The target is a BON domain-containing protein from Bacteriovorax: MSERNIVIRSNEQVRKEIYKAVGEESGIDVHVHDGIVRLTGVVDTEESLDFIESTIRELPGVDDVENELTVKIVQ

The starting binder is a 117-residue nanobody: QVQLVESGGGLVQAGDSLRLSCAASGRTSSLIIMGWFRQAPGKERERVASILLKLGVTDYADSVKGRFTISRDNAKRTLYLQMNTLKPEDTAVYYCAAINTKGEMYWGQGTQVTVSS

In silico complex, binder last:
């Protein structure tokens, strides 16, 4: 039986990995402090907010996500 | 810009396995996350599984953890959901979903999975 390795990562390392995943030129801004990831930017639906947050939360080194993404109101 | 087409649904017995496929076409290089959602009659659509495409990090709803596995083929054009040990409460329309770098979300039309006891 194996367990997931516990990985301790710096704020900068976590931030870099998130940007690698979402793209540095995306409309999503990433700030990391003490393992807390704050996401800002605009997405098109509430389901998008949850989808992004839940997936980023599983990244090693992420203790919590402060999801400040906003939903684009008109399309 | 992105089209998603699910396949692999059907009627199975409790305890059976089923594999869903989602073919992605169009502007797929901008996609950052893909996943599976499901909606049972009278319920809100819920996230089942997701994958962060470039890093391969996966996430699962508690109700399917240990039974379902999300994956992609090497060409990164097809998303899979392997569903093992199916239960009647897994009965739903399953949707493939994706988000691009602009936060735009795309949906397939869904595939029905029915699990009889």
């Amino acid at each position: 039986m194996s367990e997931r390795n516990i990985v301790i990562r710096s704020n900068e390392q976590v931030r870099k990995e998130i940007y690698k995943a979402v793209g540095e030129e995306s409309g999503i801004d990433v700030h990391v402090h003490d393992g807390i990831v704050r996401l800002t930017g605009v997405v098109d639906t509430e389901e998008s907010l949850d989808f992004i947050e839940s997936t980023i939360r599983e990244l090693p080194g992420v203790d919590d996500v402060e999801n400040e993404l906003t939903v684009k109101i008109v399309q | 810009q992105v089209q998603l087409v699910e396949s692999g649904g059907g009627l199975v017995q409790a305890g059976d396995s089923l594999r869903l496929s989602c073919a992605a076409s169009g502007r797929t290089s901008s996609l950052i996350i893909m996943g599976w959602f499901r909606q049972a009659p009278g319920k809100e659509r819920e996230r089942v599984a997701s994958i962060l495409l470039k890093l391969g990090v996966t996430d699962y709803a508690d109700s399917v953890k240990g039974r379902f596995t999300i994956s992609r083929d090497n060409a990164k054009r097809t998303l899979y959901l392997q569903m093992n040990t199916l239960k009647p409460e897994d009965t739903a329309v399953y949707y493939c979903a994706a988000i691009n770098t602009k936060g735009e979300m795309y949906w397939g039309q869904g595939t029905q999975v029915t699990v009889s006891s």

The site spans two helical stretches of the target, Lys20 to Val22 and Glu47 to Glu58, with adjoining loops. Numbering runs sequentially along each chain, not by an antibody scheme. All structures and outcomes here are computed, not measured.

## Step 1: positions 50 and 57

The starting design, the first baseline, has no reliable placement on the target, so its contacts are unknown. In binder loop CDR2, serine 50 goes to leucine and valine 57 to serine. The variant scores below the baseline and also remains unplaced.

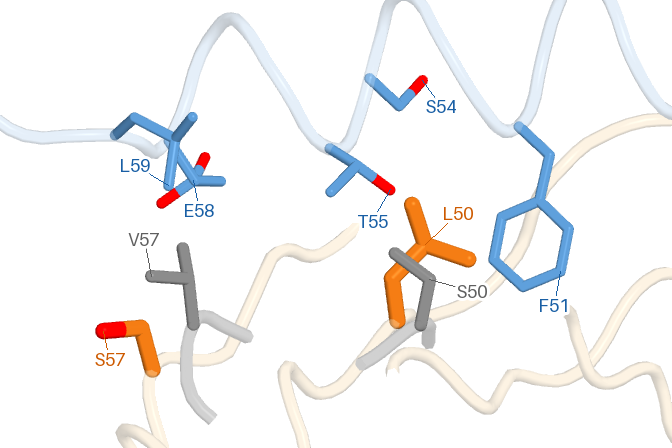
Serine 50 to leucine and valine 57 to serine, with target Phe51 and Glu58 (old side chains gray, new orange, target blue). Dashes in these pictures mark polar contacts in a single prediction; the text goes by what most predictions agree on, which may be fewer bonds.

## Step 2: positions 103 and 105

Two CDR3 replacements, glycine 103 to lysine and methionine 105 to lysine, add positive charge. The design is predicted to bind worse. Although the site is acidic, no dependable pose emerges.

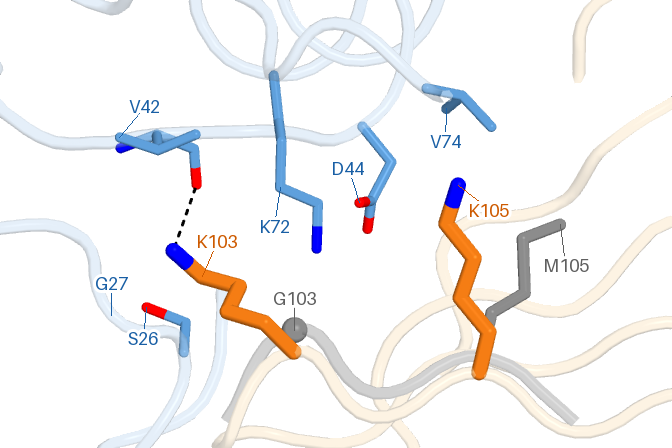
Both lysine replacements, with target Ser26 and Asp44.

## Step 3: positions 57 and 59

Valine 57 to methionine and aspartate 59 to glutamate lengthen two CDR2 side chains. This pair comes out behind in the prediction, with no trustworthy contacts to explain why.

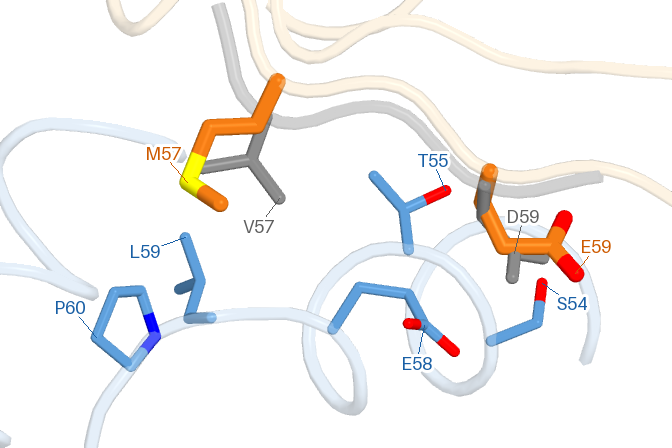
Valine 57 to methionine and aspartate 59 to glutamate, with target Ser54 and Glu58.

## Step 4: positions 35 and 52

Glycine 35 to serine in CDR1 accompanies leucine 52 to tyrosine in CDR2. By the model, binding is less likely, and the placement stays uncertain.

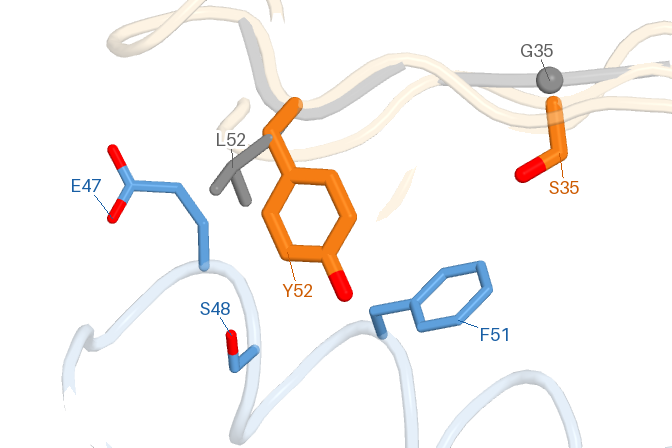
Glycine 35 to serine and leucine 52 to tyrosine, with target Glu47 and Phe51.

## Step 5: positions 32, 33 and 35

CDR1 takes isoleucine 32 to threonine, isoleucine 33 to tyrosine and glycine 35 to proline. A weaker binder is expected, again without a settled pose.

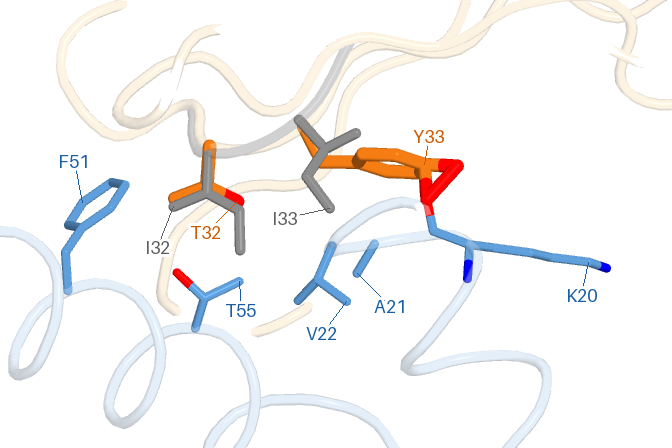
Isoleucine 32 to threonine and isoleucine 33 to tyrosine, with target Val22 and Phe51.

## Step 6: positions 50 and 55

Still on the starting design, CDR2 receives serine 50 to alanine and leucine 55 to glutamine. The variant is predicted to bind better and becomes the baseline.

A credible pose appears. Ala50 rests against target Phe51, while Gln55 hydrogen-bonds to the side chain and backbone of target Glu17 and touches Leu59. Either replacement could help anchor the loop.

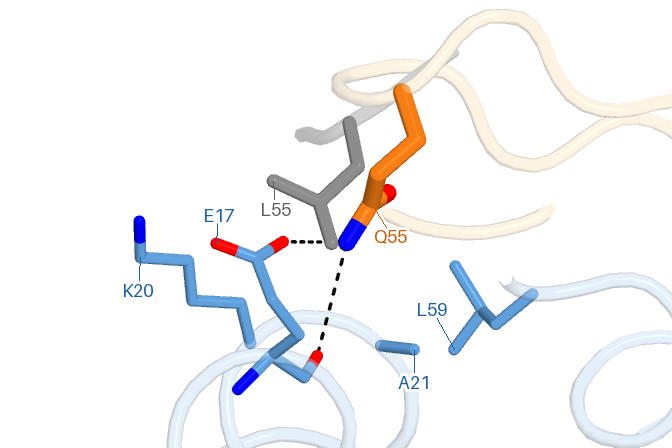
Leucine 55 to glutamine, with target Glu17 and Leu59.

## Step 7: positions 50 and 59

Next come alanine 50 to asparagine and aspartate 59 to serine. Ala50 contacts target Phe51; Asp59 hydrogen-bonds to target Ser54 and lies against Thr55 and the like-charged Glu58. The pair scores above the baseline and is kept.

Asn50 retains Phe51 and adds hydrogen bonds to target Ser54 and Thr55, while Ser59 bonds to the Ser54 backbone. Added bonding and relieved repulsion plausibly outweigh losses elsewhere, including Gln55's bond to the Glu17 backbone.

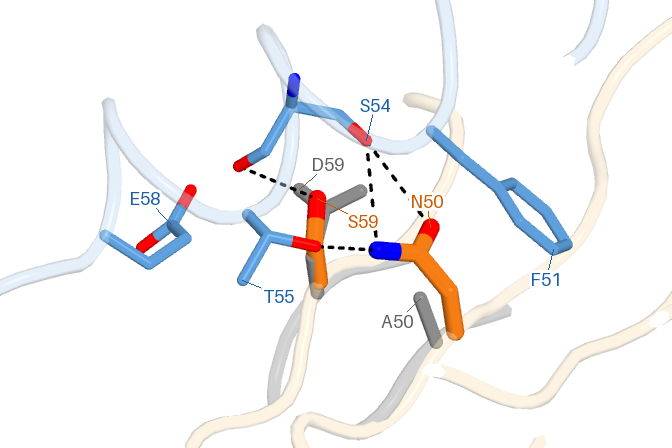
Alanine 50 to asparagine and aspartate 59 to serine, with target Ser54, Thr55 and Glu58.

## Step 8: positions 52 and 59

The replacements are leucine 52 to aspartate and serine 59 to aspartate. Leu52 sits against target Ala21 and Thr55, and Ser59 against Ser54. Predicted binding is far worse.

The pose becomes unreliable, perhaps because the acidic site repels added carboxylates. An earlier baseline held its pose with Asp59, so that residue alone may not account for it.

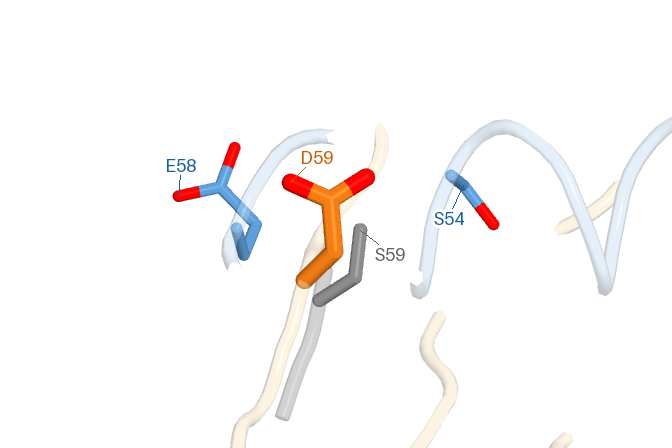
Serine 59 to aspartate, with target Ser54 and Glu58.

## Step 9: positions 35, 55 and 98

This step combines glycine 35 to tryptophan, glutamine 55 to aspartate and alanine 98 to serine. Gly35 and Ala98 graze target Phe51, and Gln55 now only brushes Glu17 and Lys20. The design comes out far behind in the prediction.

No clear placement survives. Tryptophan may crowd Phe51, and aspartate may repel Glu17.

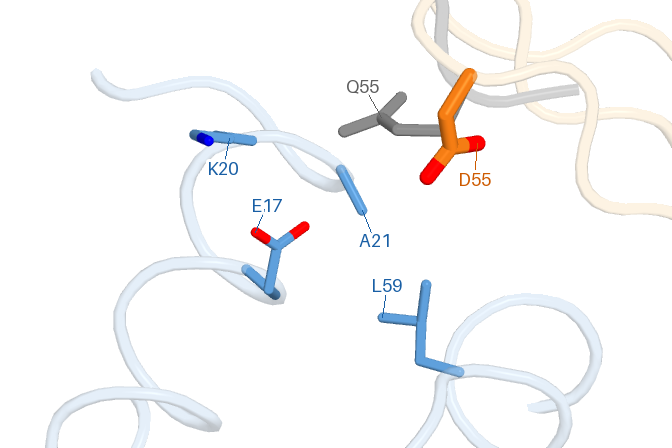
Glutamine 55 to aspartate, overlaid on the baseline pose, with target Glu17 and Lys20.

## Step 10: positions 35 and 99

Glycine 35 to leucine is paired with isoleucine 99 to leucine in CDR3, where Ile99 meets target Ser48 and Phe51. The variant is expected to be a much weaker binder and lacks a firm pose. Added bulk beside Phe51 is one possible cause.

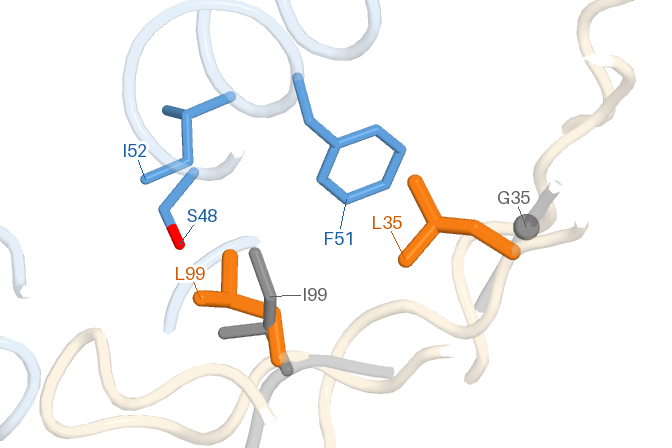
Glycine 35 to leucine and isoleucine 99 to leucine, with target Ser48, Phe51 and Ile52.

## Step 11: positions 59, 99 and 101

Serine 59, isoleucine 99 and threonine 101 each go to glutamine. They contact target Ser54, the Ser48 and Phe51 patch, and the Ser26 backbone, respectively. The model makes binding far less likely and leaves the pose unresolved. A polar amide at 99 may suit the aromatic ring poorly.

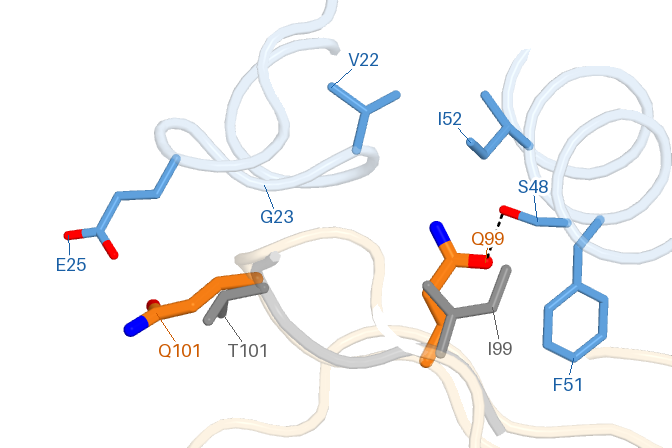
Isoleucine 99 and threonine 101 to glutamine, with target Glu25 and Phe51.

## Step 12: positions 33 and 99

Isoleucine 33 to valine joins isoleucine 99 to proline. Both isoleucines touch target Phe51, and Ile33 also reaches Ile52 and Thr55. The result scores far below the baseline, with no secure placement. Shorter side chains may leave the hydrophobic patch uncovered, and proline could distort CDR3.

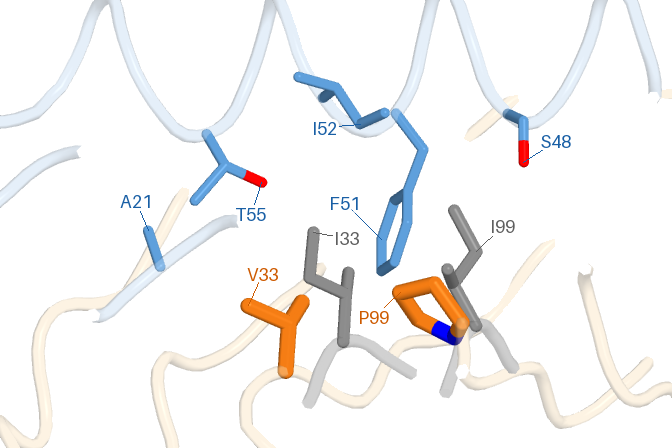
Isoleucine 33 to valine and isoleucine 99 to proline, with target Phe51 and Ile52.

## Step 13: positions 32 and 52

The changes are isoleucine 32 to threonine and leucine 52 to glutamine. Ile32 leans on target Val22, and Leu52 on Ala21 and Thr55. A much stronger binder is expected, and it becomes the baseline.

Both positions keep their contacts. Gln52 adds a hydrogen bond to the Ala21 backbone, and binder Thr101 gains a backbone bond with target Glu25. These bonds probably help, though neither replacement is tested alone.

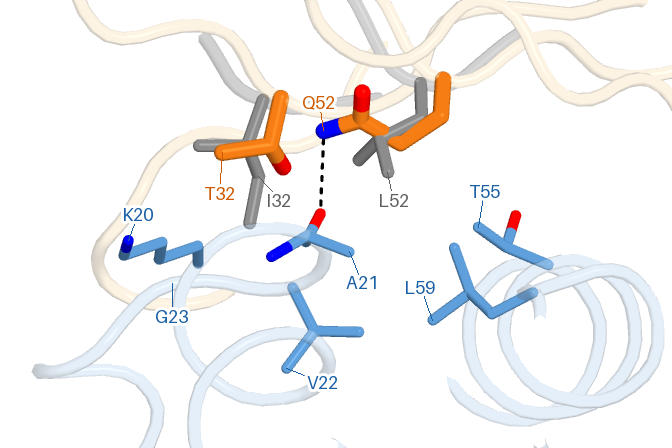
Isoleucine 32 to threonine and leucine 52 to glutamine, with target Ala21, Val22 and Thr55.

## Step 14: positions 55 and 101

Glutamine 55 goes to leucine and threonine 101 to serine. Here Gln55 bonds to target Glu17 and touches Ala21, while Thr101 pairs backbone to backbone with Glu25 and Ser26. The prediction is about level, so the baseline stands.

Leu55 keeps only Ala21, and Ser101 only Ser26, suggesting that the two lost bonds are dispensable.

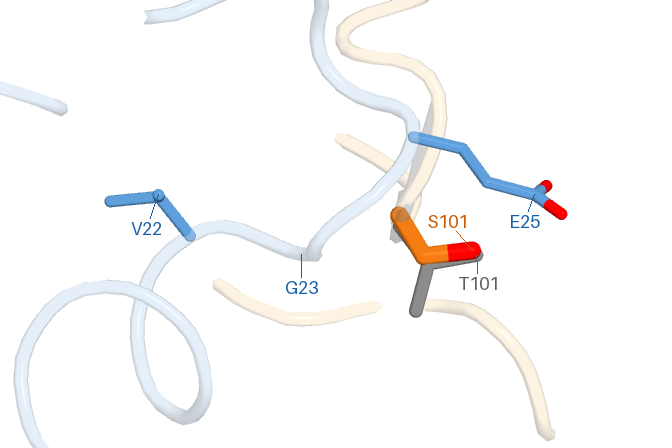
Threonine 101 to serine, with target Gly23 and Glu25.

## Step 15: positions 35 and 59

Glycine 35 to leucine returns, with serine 59 to glycine. Gly35 skims target Phe51, and Ser59 rests on Ser54. The design is predicted to bind far worse and loses its defined pose. Leucine may again crowd Phe51, while glycine gives up the serine side chain beside Ser54.

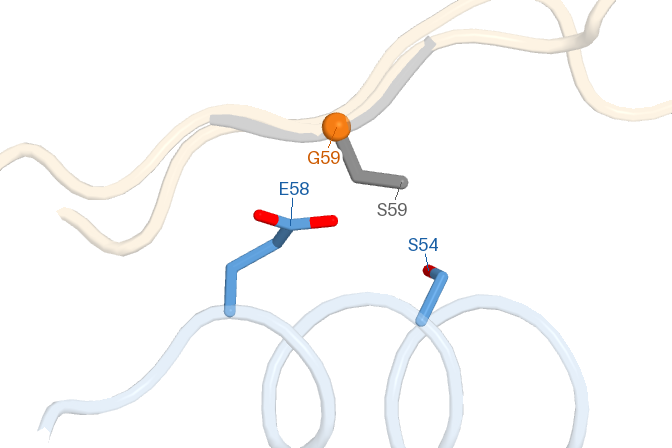
Serine 59 to glycine, overlaid on the baseline pose, with target Ser54 and Glu58.

## Step 16: positions 32, 55 and 99

The replacements are threonine 32 to valine, glutamine 55 to leucine and isoleucine 99 to leucine. The old residues contact target Val22, Glu17 and Ala21, and Ser48 and Phe51, respectively. The variant comes out ahead in the prediction and is carried forward.

Val32 stays on Val22, now joined by binder Ile33, and Leu55 only grazes target Ala21 and Leu59. Leu99 keeps Phe51 and trades Ser48 for Ile52, so improved hydrophobic packing is a likely reason. Its acceptance here points to Leu35 as the problem in step 10.

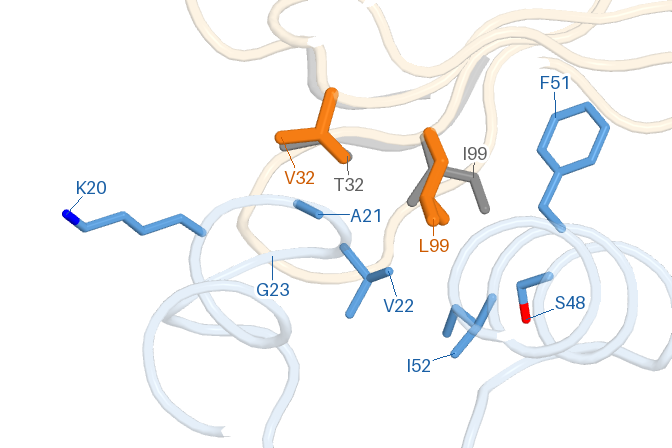
Threonine 32 to valine and isoleucine 99 to leucine, with target Val22, Phe51 and Ile52.

## Step 17: positions 35, 55 and 99

Glycine 35 to glutamate comes with leucine 55 to phenylalanine and leucine 99 to isoleucine. Gly35 lies at the edge of target Phe51, Leu55 brushes Ala21 and Leu59, and Leu99 covers Phe51 and Ile52. The design scores far below the baseline and cannot be placed reliably.

Earlier baselines accommodate Ile99, so suspicion falls on a charge beside Phe51 or on the bulk of Phe55.

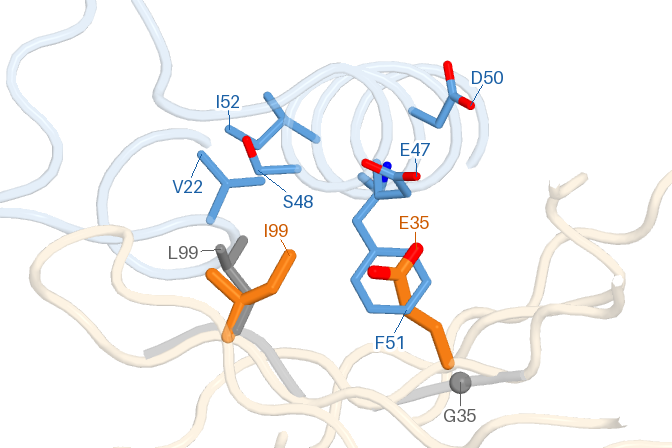
Glycine 35 to glutamate and leucine 99 to isoleucine, overlaid on the baseline pose, with target Phe51 and Ile52.

## What the predictions favor

The best design comes from step 16. It has a confidently modelled interface and is predicted to bind far better than the start.

Its sequence is: QVQLVESGGGLVQAGDSLRLSCAASGRTSSLVIMGWFRQAPGKERERVANIQLKLGVTSYADSVKGRFTISRDNAKRTLYLQMNTLKPEDTAVYYCAALNTKGEMYWGQGTQVTVSS

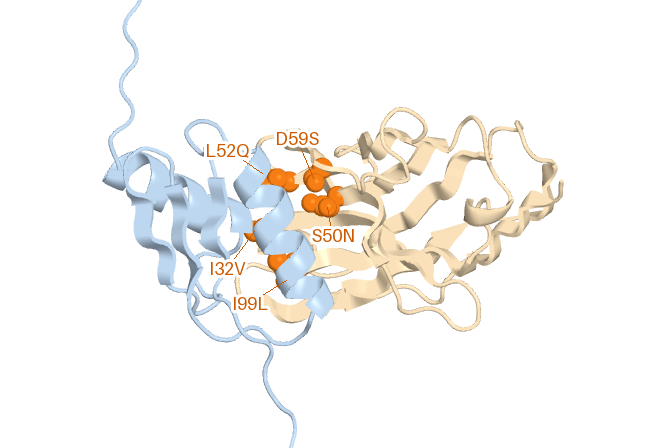
The final complex, with target pale blue, binder pale orange and side chains that differ from the start as orange spheres.

The predictions favor a largely hydrophobic cradle for target Phe51, formed by binder Ile33, Ala97, Leu99, Met105 and framework Phe37, with Val32 and Ile33 covering target Val22. Framework Arg47 and Trp107 lie against target Asp50 and Glu47, respectively.

Around this core, neutral polar side chains are preferred: Asn50 for target Ser54 and Thr55, Gln52 for the Ala21 backbone, and a small serine at 59 beside Ser54. Binder Thr101 holds the target's Glu25 and Ser26 through backbone bonds. Position 55 accepts glutamine or leucine.

Every variant that replaces binder Gly35 scores lower, although none changes it alone. The predictions therefore favor keeping that glycine and avoiding added acidic residues in CDR2, shortening at 33, and polar residues or proline at 99.